# Mutating a minibinder against HigA

The target was the bacterial killer suppression protein HigA.

Target sequence: MYGSKMAGKLQQRLMELKAAICLDDISRRPPPRCHLMTGDRDGQLSVDLKHPYRLYFIPANDPIPKTDDGSLDWCKVTEIEIIEVFDPH

Starting binder, 63 residues: QPPRELILEQTVNGKTYRIYKEGDYYVLEIEENGTVKEFRVKEERARGLRPLLYEMFDELSKQ

Computed backbone of the complex, before any changes:
Amino acid sequence: MYGSKMAGKLQQRLMELKAAICLDDISRRPPPRCHLMTGDRDGQLSVDLKHPYRLYFIPANDPIPKTDDGSLDWCKVTEIEIIEVFDPH
Amino acid sequence: QPPRELILEQTVNGKTYRIYKEGDYYVLEIEENGTVKEFRVKEERARGLRPLLYEMFDELSKQ
């Protein structure tokens, strides 16, 4: 059971993702703090929900867009697949 | 492949929120002003997410 504040944060993040033309439109600063994960979640991104929970997702464009140096091309990510909501601590 | 099964639907303040089950996925759909965005999550990976989605819909119903 997450509560109404957590549900509201999920709604807010989903609306932000809906409004975005591409992943680059999502703020990398608080409150969403969108960023790429490493290690066990390599290839996933997270945005913050109500602390300490995060929403994890991956790009769903096929193929996954990459720049010339092999990094994720944020400006071309237009589809995502949600992985989970999780407390990483 | 079976067609989408509508699980929940609510309209609040001109936005329509839907959850479908489609194969091994839950699909969340948000429609506003003629635009539609879908978010999918594999059912097997939705351990913490499904209860939160249902809580979100419950909160929408109170508006």

The starting design met HigA with a sheet and a helix. Its second and third strands lay against the target helix bearing Gln11, Leu14, Met15 and Lys18. Its fourth strand ran beside the target strand containing Ile80 to Ile82, while its helix covered the target's Tyr2, Leu10 and Val85.

All structures and outcomes here were computed, so each verdict reflects a modelled interface, not an experiment. Every step mutated the binder, starting from the best design so far and being compared with it.

## Step 1: Y25F and L53V

Together, Y25F and L53V were expected to reduce affinity greatly. The binder's Tyr25, in the third strand, had only grazed the target's Glu81, and its helical Leu53 had grazed the target's Leu10. The variant had no reliable pose, which such faint contacts do not explain.

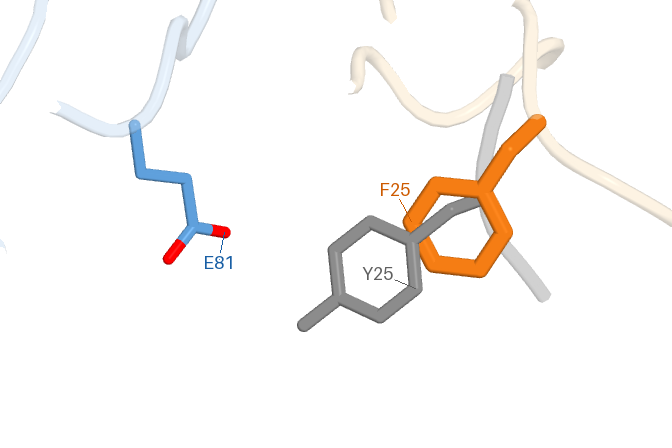
Y25F beside the target's Glu81, with the old side chain gray, the new one orange and target residues blue. Here and below, any dashes link polar atoms that lie close in one sampled model; the text follows the consensus of the predictions, so the two can differ.

## Step 2: L52M

The predicted effect of L52M was strongly negative. Leu52, on the binder's helix, had nestled among the target's Tyr2, Met6, Ala7, Leu10 and Val85. Methionine lost Met6 and Ala7, and the backbone hydrogen bond from the binder's Gly48 to Tyr2 disappeared. A long, unbranched side chain probably fitted this hollow less well.

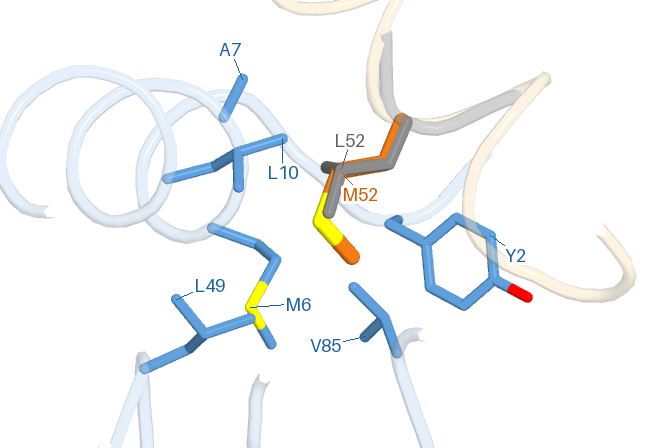
L52M among the target's Tyr2, Met6, Ala7, Leu10 and Val85.

## Step 3: L49I

L49I was expected to enhance affinity and was carried forward. On the binder's helix, leucine had rested against the target's Ile82; isoleucine reached Val85 as well. Branching nearer the backbone seemed to suit this hydrophobic patch, although the binder's Thr35 lost its hydrogen bond to the target's Lys18.

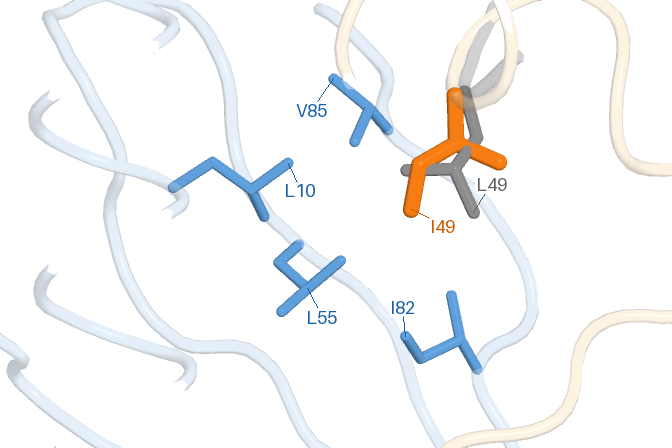
L49I with the target's Leu10, Leu55, Ile82 and Val85.

## Step 4: Y17V and G48L

Combining Y17V with G48L had a negative predicted effect. In the binder's second strand, Tyr17 had hydrogen-bonded to the target's Gln11, whereas valine made no lasting contact. On the helix, Leu48 traded glycine's backbone bond to the target's Tyr2 for packing against Val85 and Phe86, and the binder's Glu55 also let go of Tyr2. The losses may have outweighed the new packing.

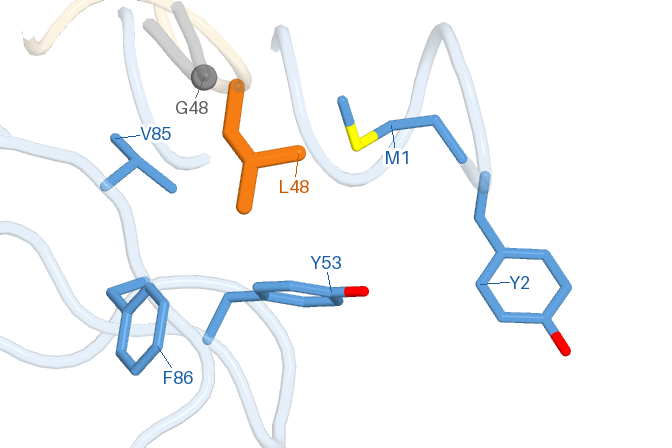
G48L near the target's Tyr2, Tyr53, Val85 and Phe86.

## Step 5: Y17F and F39H

Y17F with F39H was expected to lower affinity sharply, and no dependable pose emerged. Phenylalanine at binder position 17 lacked the hydroxyl for bonding to the target's Gln11. Histidine put a polar ring where the fourth strand's Phe39 had sat among the target's Leu14, Leu17, Lys18, Ile80 and Ile82. Either change could have been responsible.

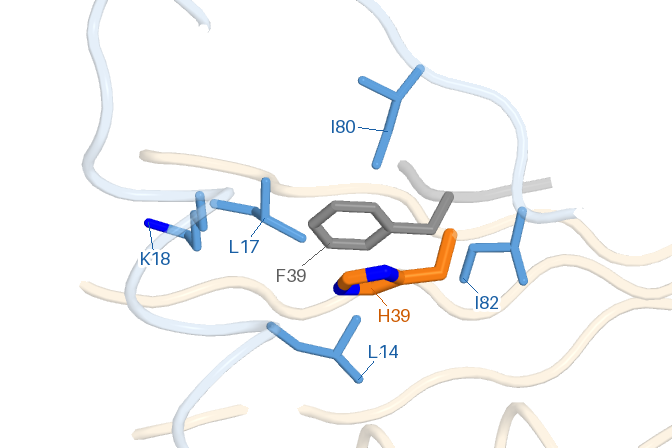
F39H laid onto the earlier pose, with the target's Leu14, Leu17, Lys18, Ile80 and Ile82.

## Step 6: I30G and E59I

For I30G and E59I, the predicted effect was heavily negative. The binder's Ile30, in the third strand, had lain against the target's Met15 and Lys18, and its helical Glu59 against Ser4. The variant could not be placed with confidence. Glycine removes packing and tends to destabilize strands, while isoleucine offers serine no polar partner, but their effects were not separated.

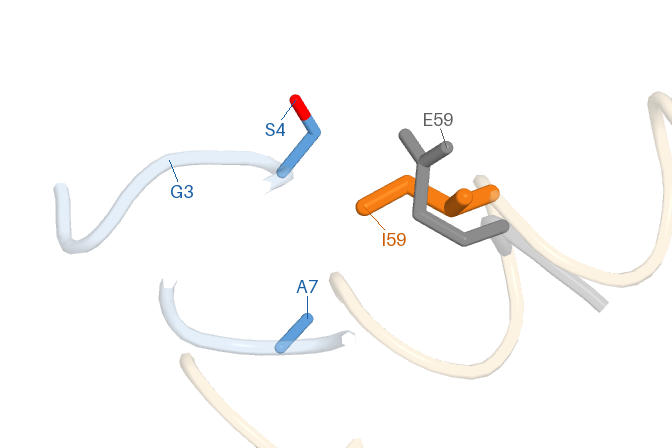
E59I near the target's Gly3, Ser4 and Ala7.

## Step 7: Y17R and G48F

A large drop in affinity was predicted for Y17R with G48F. The binder's Arg17 merely brushed the target's Gln11 and Met15, without tyrosine's hydrogen bond. Phe48 leaned on the target's Val85 but gave up the backbone bond to Tyr2. The binder's Lys15, Leu28 and Leu52 also lost packing, suggesting a broadly loosened interface.

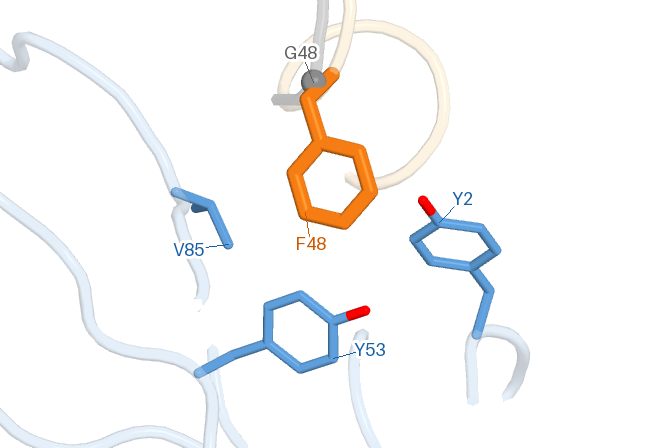
G48F with the target's Tyr2, Tyr53 and Val85.

## Step 8: Y17G

Y17G alone was expected to reduce affinity severely. With the binder's tyrosine went its hydrogen bond to the target's Gln11, and no convincing pose remained. Every substitution tried here removed the ring, the hydroxyl or both, so both may matter, though glycine could also have weakened the strand.

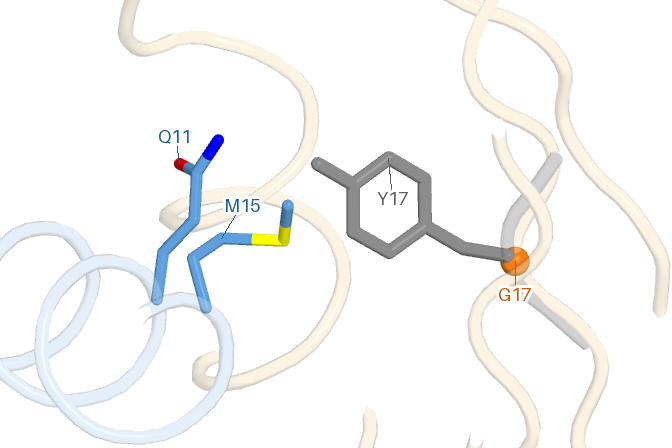
Y17G laid onto the earlier pose, beside the target's Gln11 and Met15.

## Step 9: I30Q

The predicted effect of I30Q was also strongly negative, with no trustworthy pose. The binder's Ile30 had covered the target's Met15 and Lys18. Lysine has a long hydrocarbon stem beneath its charge, so this surface probably suited isoleucine better than a polar amide.

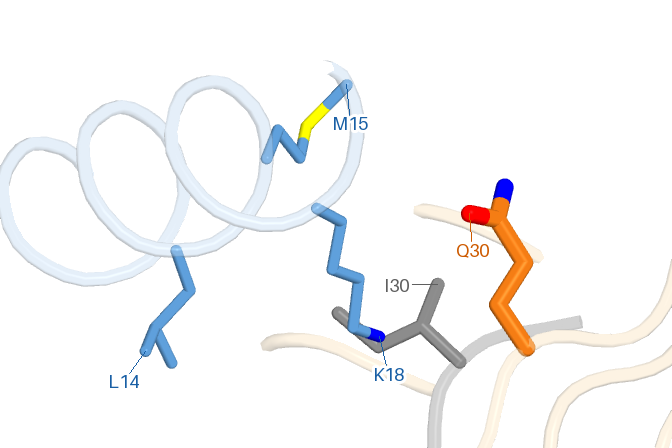
I30Q facing the target's Leu14, Met15 and Lys18.

## Step 10: R40Q

R40Q was expected to weaken binding greatly and left the pose uncertain. Arg40, in the binder's fourth strand, had formed a backbone hydrogen bond with the target's Ile82. Glutamine could in principle keep that bond, which points to the side chain. In the starting design, arginine had also made a salt bridge with the target's Glu81, something neutral glutamine cannot do.

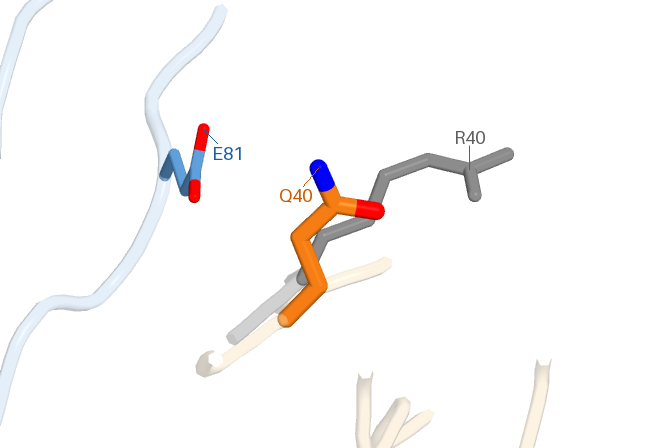
R40Q beside the target's Glu81.

## Step 11: L28I and T35D

L28I and T35D had a positive predicted effect, and both joined Ile49 in the best design so far. In the binder's third strand, Leu28 had pressed on the target's Leu14, whereas isoleucine only skimmed Leu14 and Ile82. The binder's Ile30 now reached Leu14. In the fourth strand, Asp35 stayed as marginal to the target's Lys18 as threonine had been. Repacking or charge attraction might have helped, but neither mutation could be credited alone.

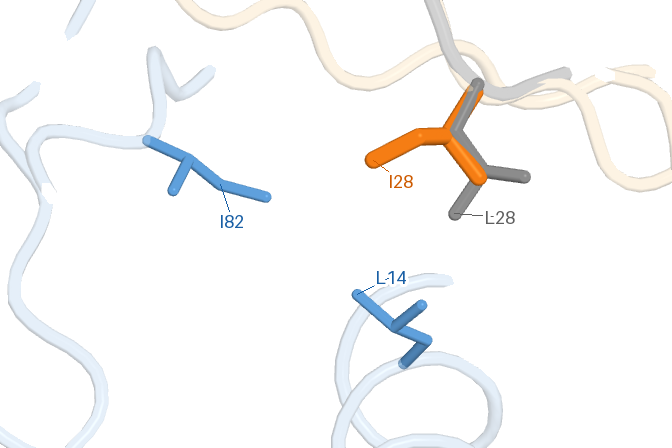
L28I with the target's Leu14 and Ile82.

## Step 12: I30R and E32Q

Pairing I30R with E32Q was expected to reduce affinity steeply, and the pose became unreliable. The binder's Ile30 had spanned the target's Leu14, Met15 and Lys18, while Glu32, on the same strand, lay at the fringe of Met15 and Lys18. Adding a positive charge and removing a negative one near that lysine was plausibly unfavorable, as was losing isoleucine's packing.

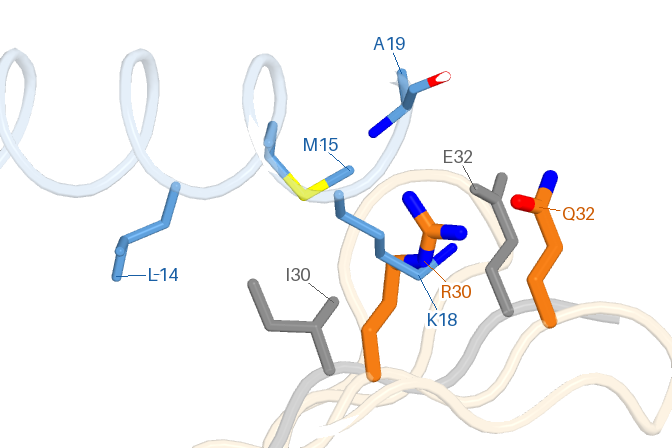
I30R and E32Q laid onto the earlier pose, with the target's Leu14, Met15, Lys18 and Ala19.

## Step 13: I49K

With I49K, the predicted effect was severely negative. The binder's Ile49 had sat against the target's Ile82 and Val85, and the lysine variant found no credible pose. This hydrophobic patch had accepted leucine and isoleucine but probably could not compensate for burying a charge.

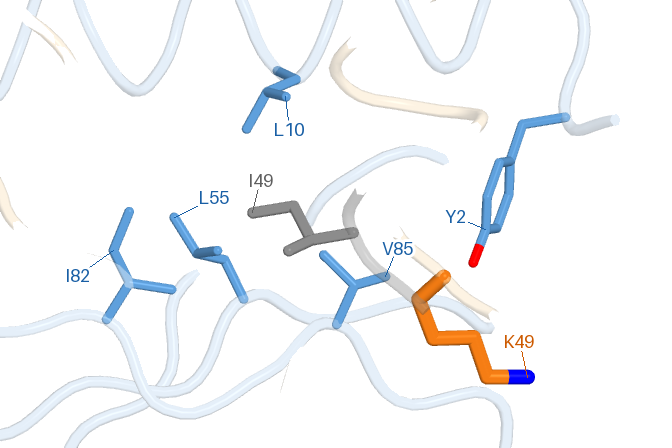
I49K laid onto the earlier pose, among the target's Tyr2, Leu10, Leu55, Ile82 and Val85.

## Step 14: L52M

L52M, now in a binder carrying Ile28, Asp35 and Ile49, was again expected to reduce affinity greatly. Methionine kept the target's Tyr2, Met6 and Val85 and reached the target's Leu49, but lost Ala7 and Leu10. Ala7 was lost in both backgrounds, consistent with a mismatch in shape.

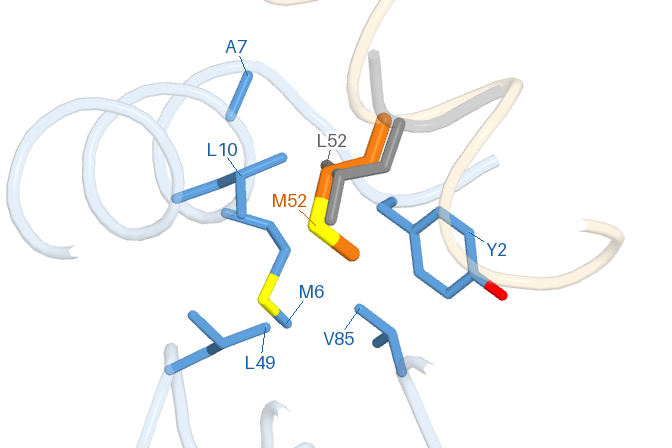
L52M with the target's Tyr2, Met6, Ala7, Leu10, Leu49 and Val85.

## Step 15: L52I

L52I left predicted affinity essentially unchanged and was not kept. Isoleucine preserved all of leucine's target partners, including Ala7. The binder's Arg45 and Ile49 gained packing on the target's Ile83 and Leu10, respectively. Meanwhile, the binder's Gly48 lost its bond to Tyr2, and its Met56 left Leu10 and Leu14. The changes apparently cancelled out.

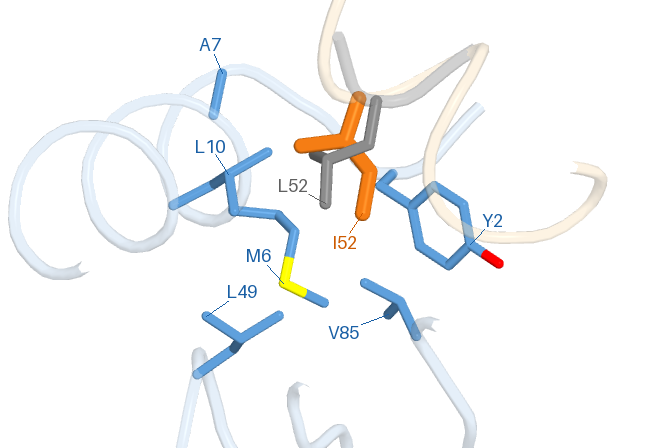
L52I among the target's Tyr2, Met6, Ala7, Leu10 and Val85.

## Step 16: L60V

The predicted effect of L60V was strongly negative. Near the end of the binder's helix, valine packed against the target's Gln11, which leucine had hardly reached, and the binder's Gln63 gained a hydrogen bond there. The binder's Leu53, however, lost the target's Leu10. These contacts do not readily explain so large a drop; valine's poor helix propensity may have contributed.

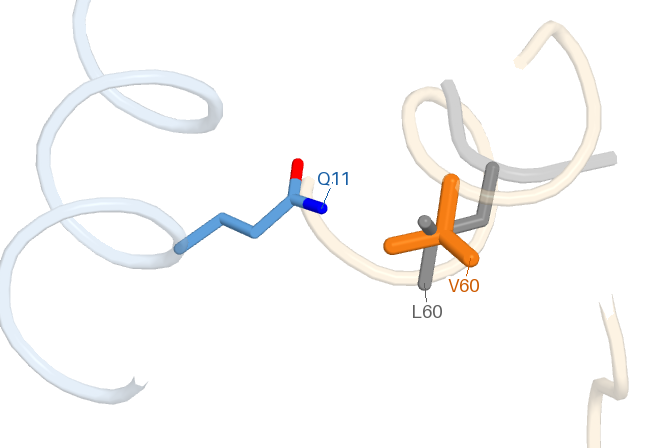
L60V beside the target's Gln11.

## Step 17: F39L and L53A

F39L plus L53A was expected to cut affinity drastically, with no well-defined pose. Both shrank hydrophobic binder side chains: Phe39 had bridged the target's helix and strand around Leu14 and Ile82, and Leu53 had rested on Leu10. Underfilled packing was a likely cause, though it could not be assigned to either position.

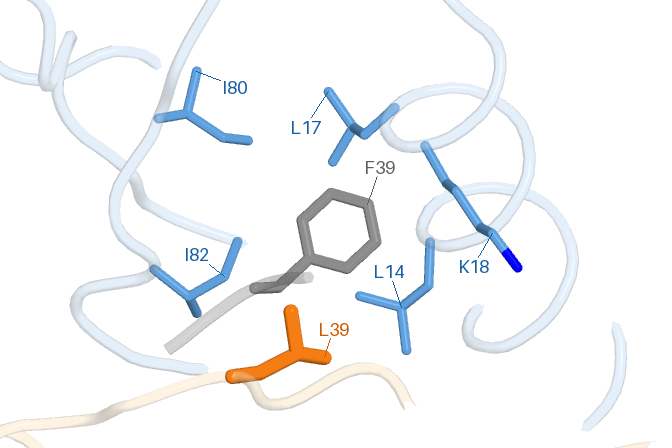
F39L among the target's Leu14, Leu17, Lys18, Ile80 and Ile82.

## Step 18: L53M and E55S

L53M and E55S together had a large negative predicted effect. On the binder's helix, Met53 did not sustain leucine's contact with the target's Leu10. Glu55 had packed against the target's Met1 and Tyr2 and hydrogen-bonded to the backbone of Tyr2 and Gly3. Serine, probably too short for this, only brushed Ala7. The binder's Ile49 also slipped off the target's Ile82.

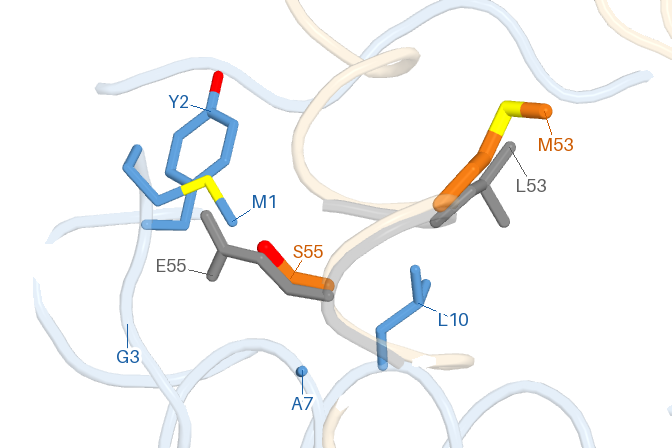
L53M and E55S with the target's Met1, Tyr2, Gly3, Ala7 and Leu10.

## Step 19: G48I and L52I

G48I with L52I was expected to enhance affinity, and both were kept. The binder's Ile48 exchanged glycine's backbone bond for packing against the target's Tyr2, Tyr53, Val85 and Phe86. Ile52 gave up Val85 but held its other partners. Since L52I alone had been neutral, the gain probably came from Ile48 filling this largely aromatic patch, perhaps with help from Ile52. Leucine and phenylalanine at position 48 had covered less of it, though both had accompanied a Tyr17 mutation.

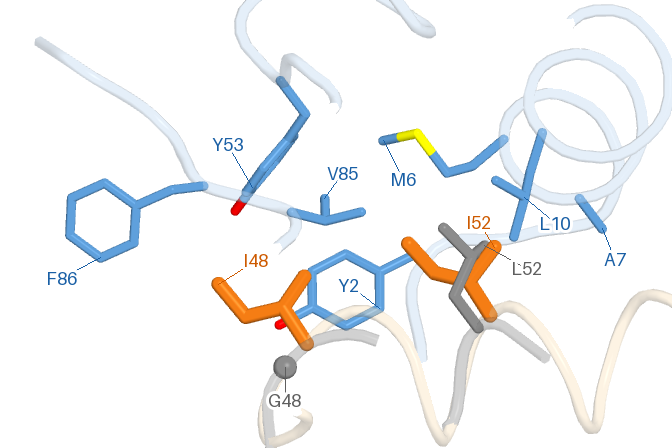
G48I and L52I with the target's Tyr2, Met6, Ala7, Leu10, Tyr53, Val85 and Phe86.

## The resulting design

The best design overall carried L28I, T35D, G48I, L49I and L52I. Its modelled interface was confident, and its predicted affinity was far above that of the starting design.

Final sequence: QPPRELILEQTVNGKTYRIYKEGDYYVIEIEENGDVKEFRVKEERARIIRPILYEMFDELSKQ

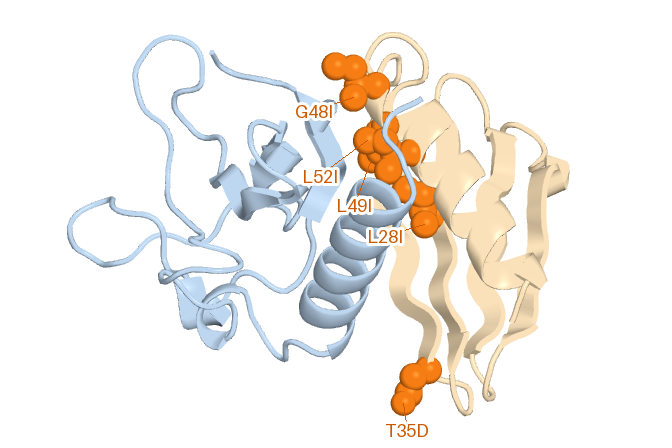
The final complex, with the target pale blue, the binder pale orange and side chains that differ from the start as orange spheres.

## What HigA wants from a binder

The predictions favored branched hydrophobic side chains on the binder's helix: isoleucine at 48 against the target's aromatic patch, isoleucine at 49 against Ile82 and Val85, and leucine or isoleucine at 52 against Ala7 and Leu10.

On the binder's sheet, they favored Tyr17 bonding to the target's Gln11, Ile30 covering Leu14, Met15 and Lys18, and Arg40 pairing with Glu81 and the backbone of Ile82. Keeping the binder's Phe39 in the groove between the target's helix and strand also looked advisable, as did keeping Leu53 and Glu55, although these were only mutated alongside other positions. Ile28 and Asp35 were favored as a pair.

The predictions argued against glycine at binder position 17, polar or charged side chains at 30 and 49, loss of the positive charge at 40, methionine at 52 and valine at 60. Hydrophobicity alone was not enough in these models; side-chain shape mattered too.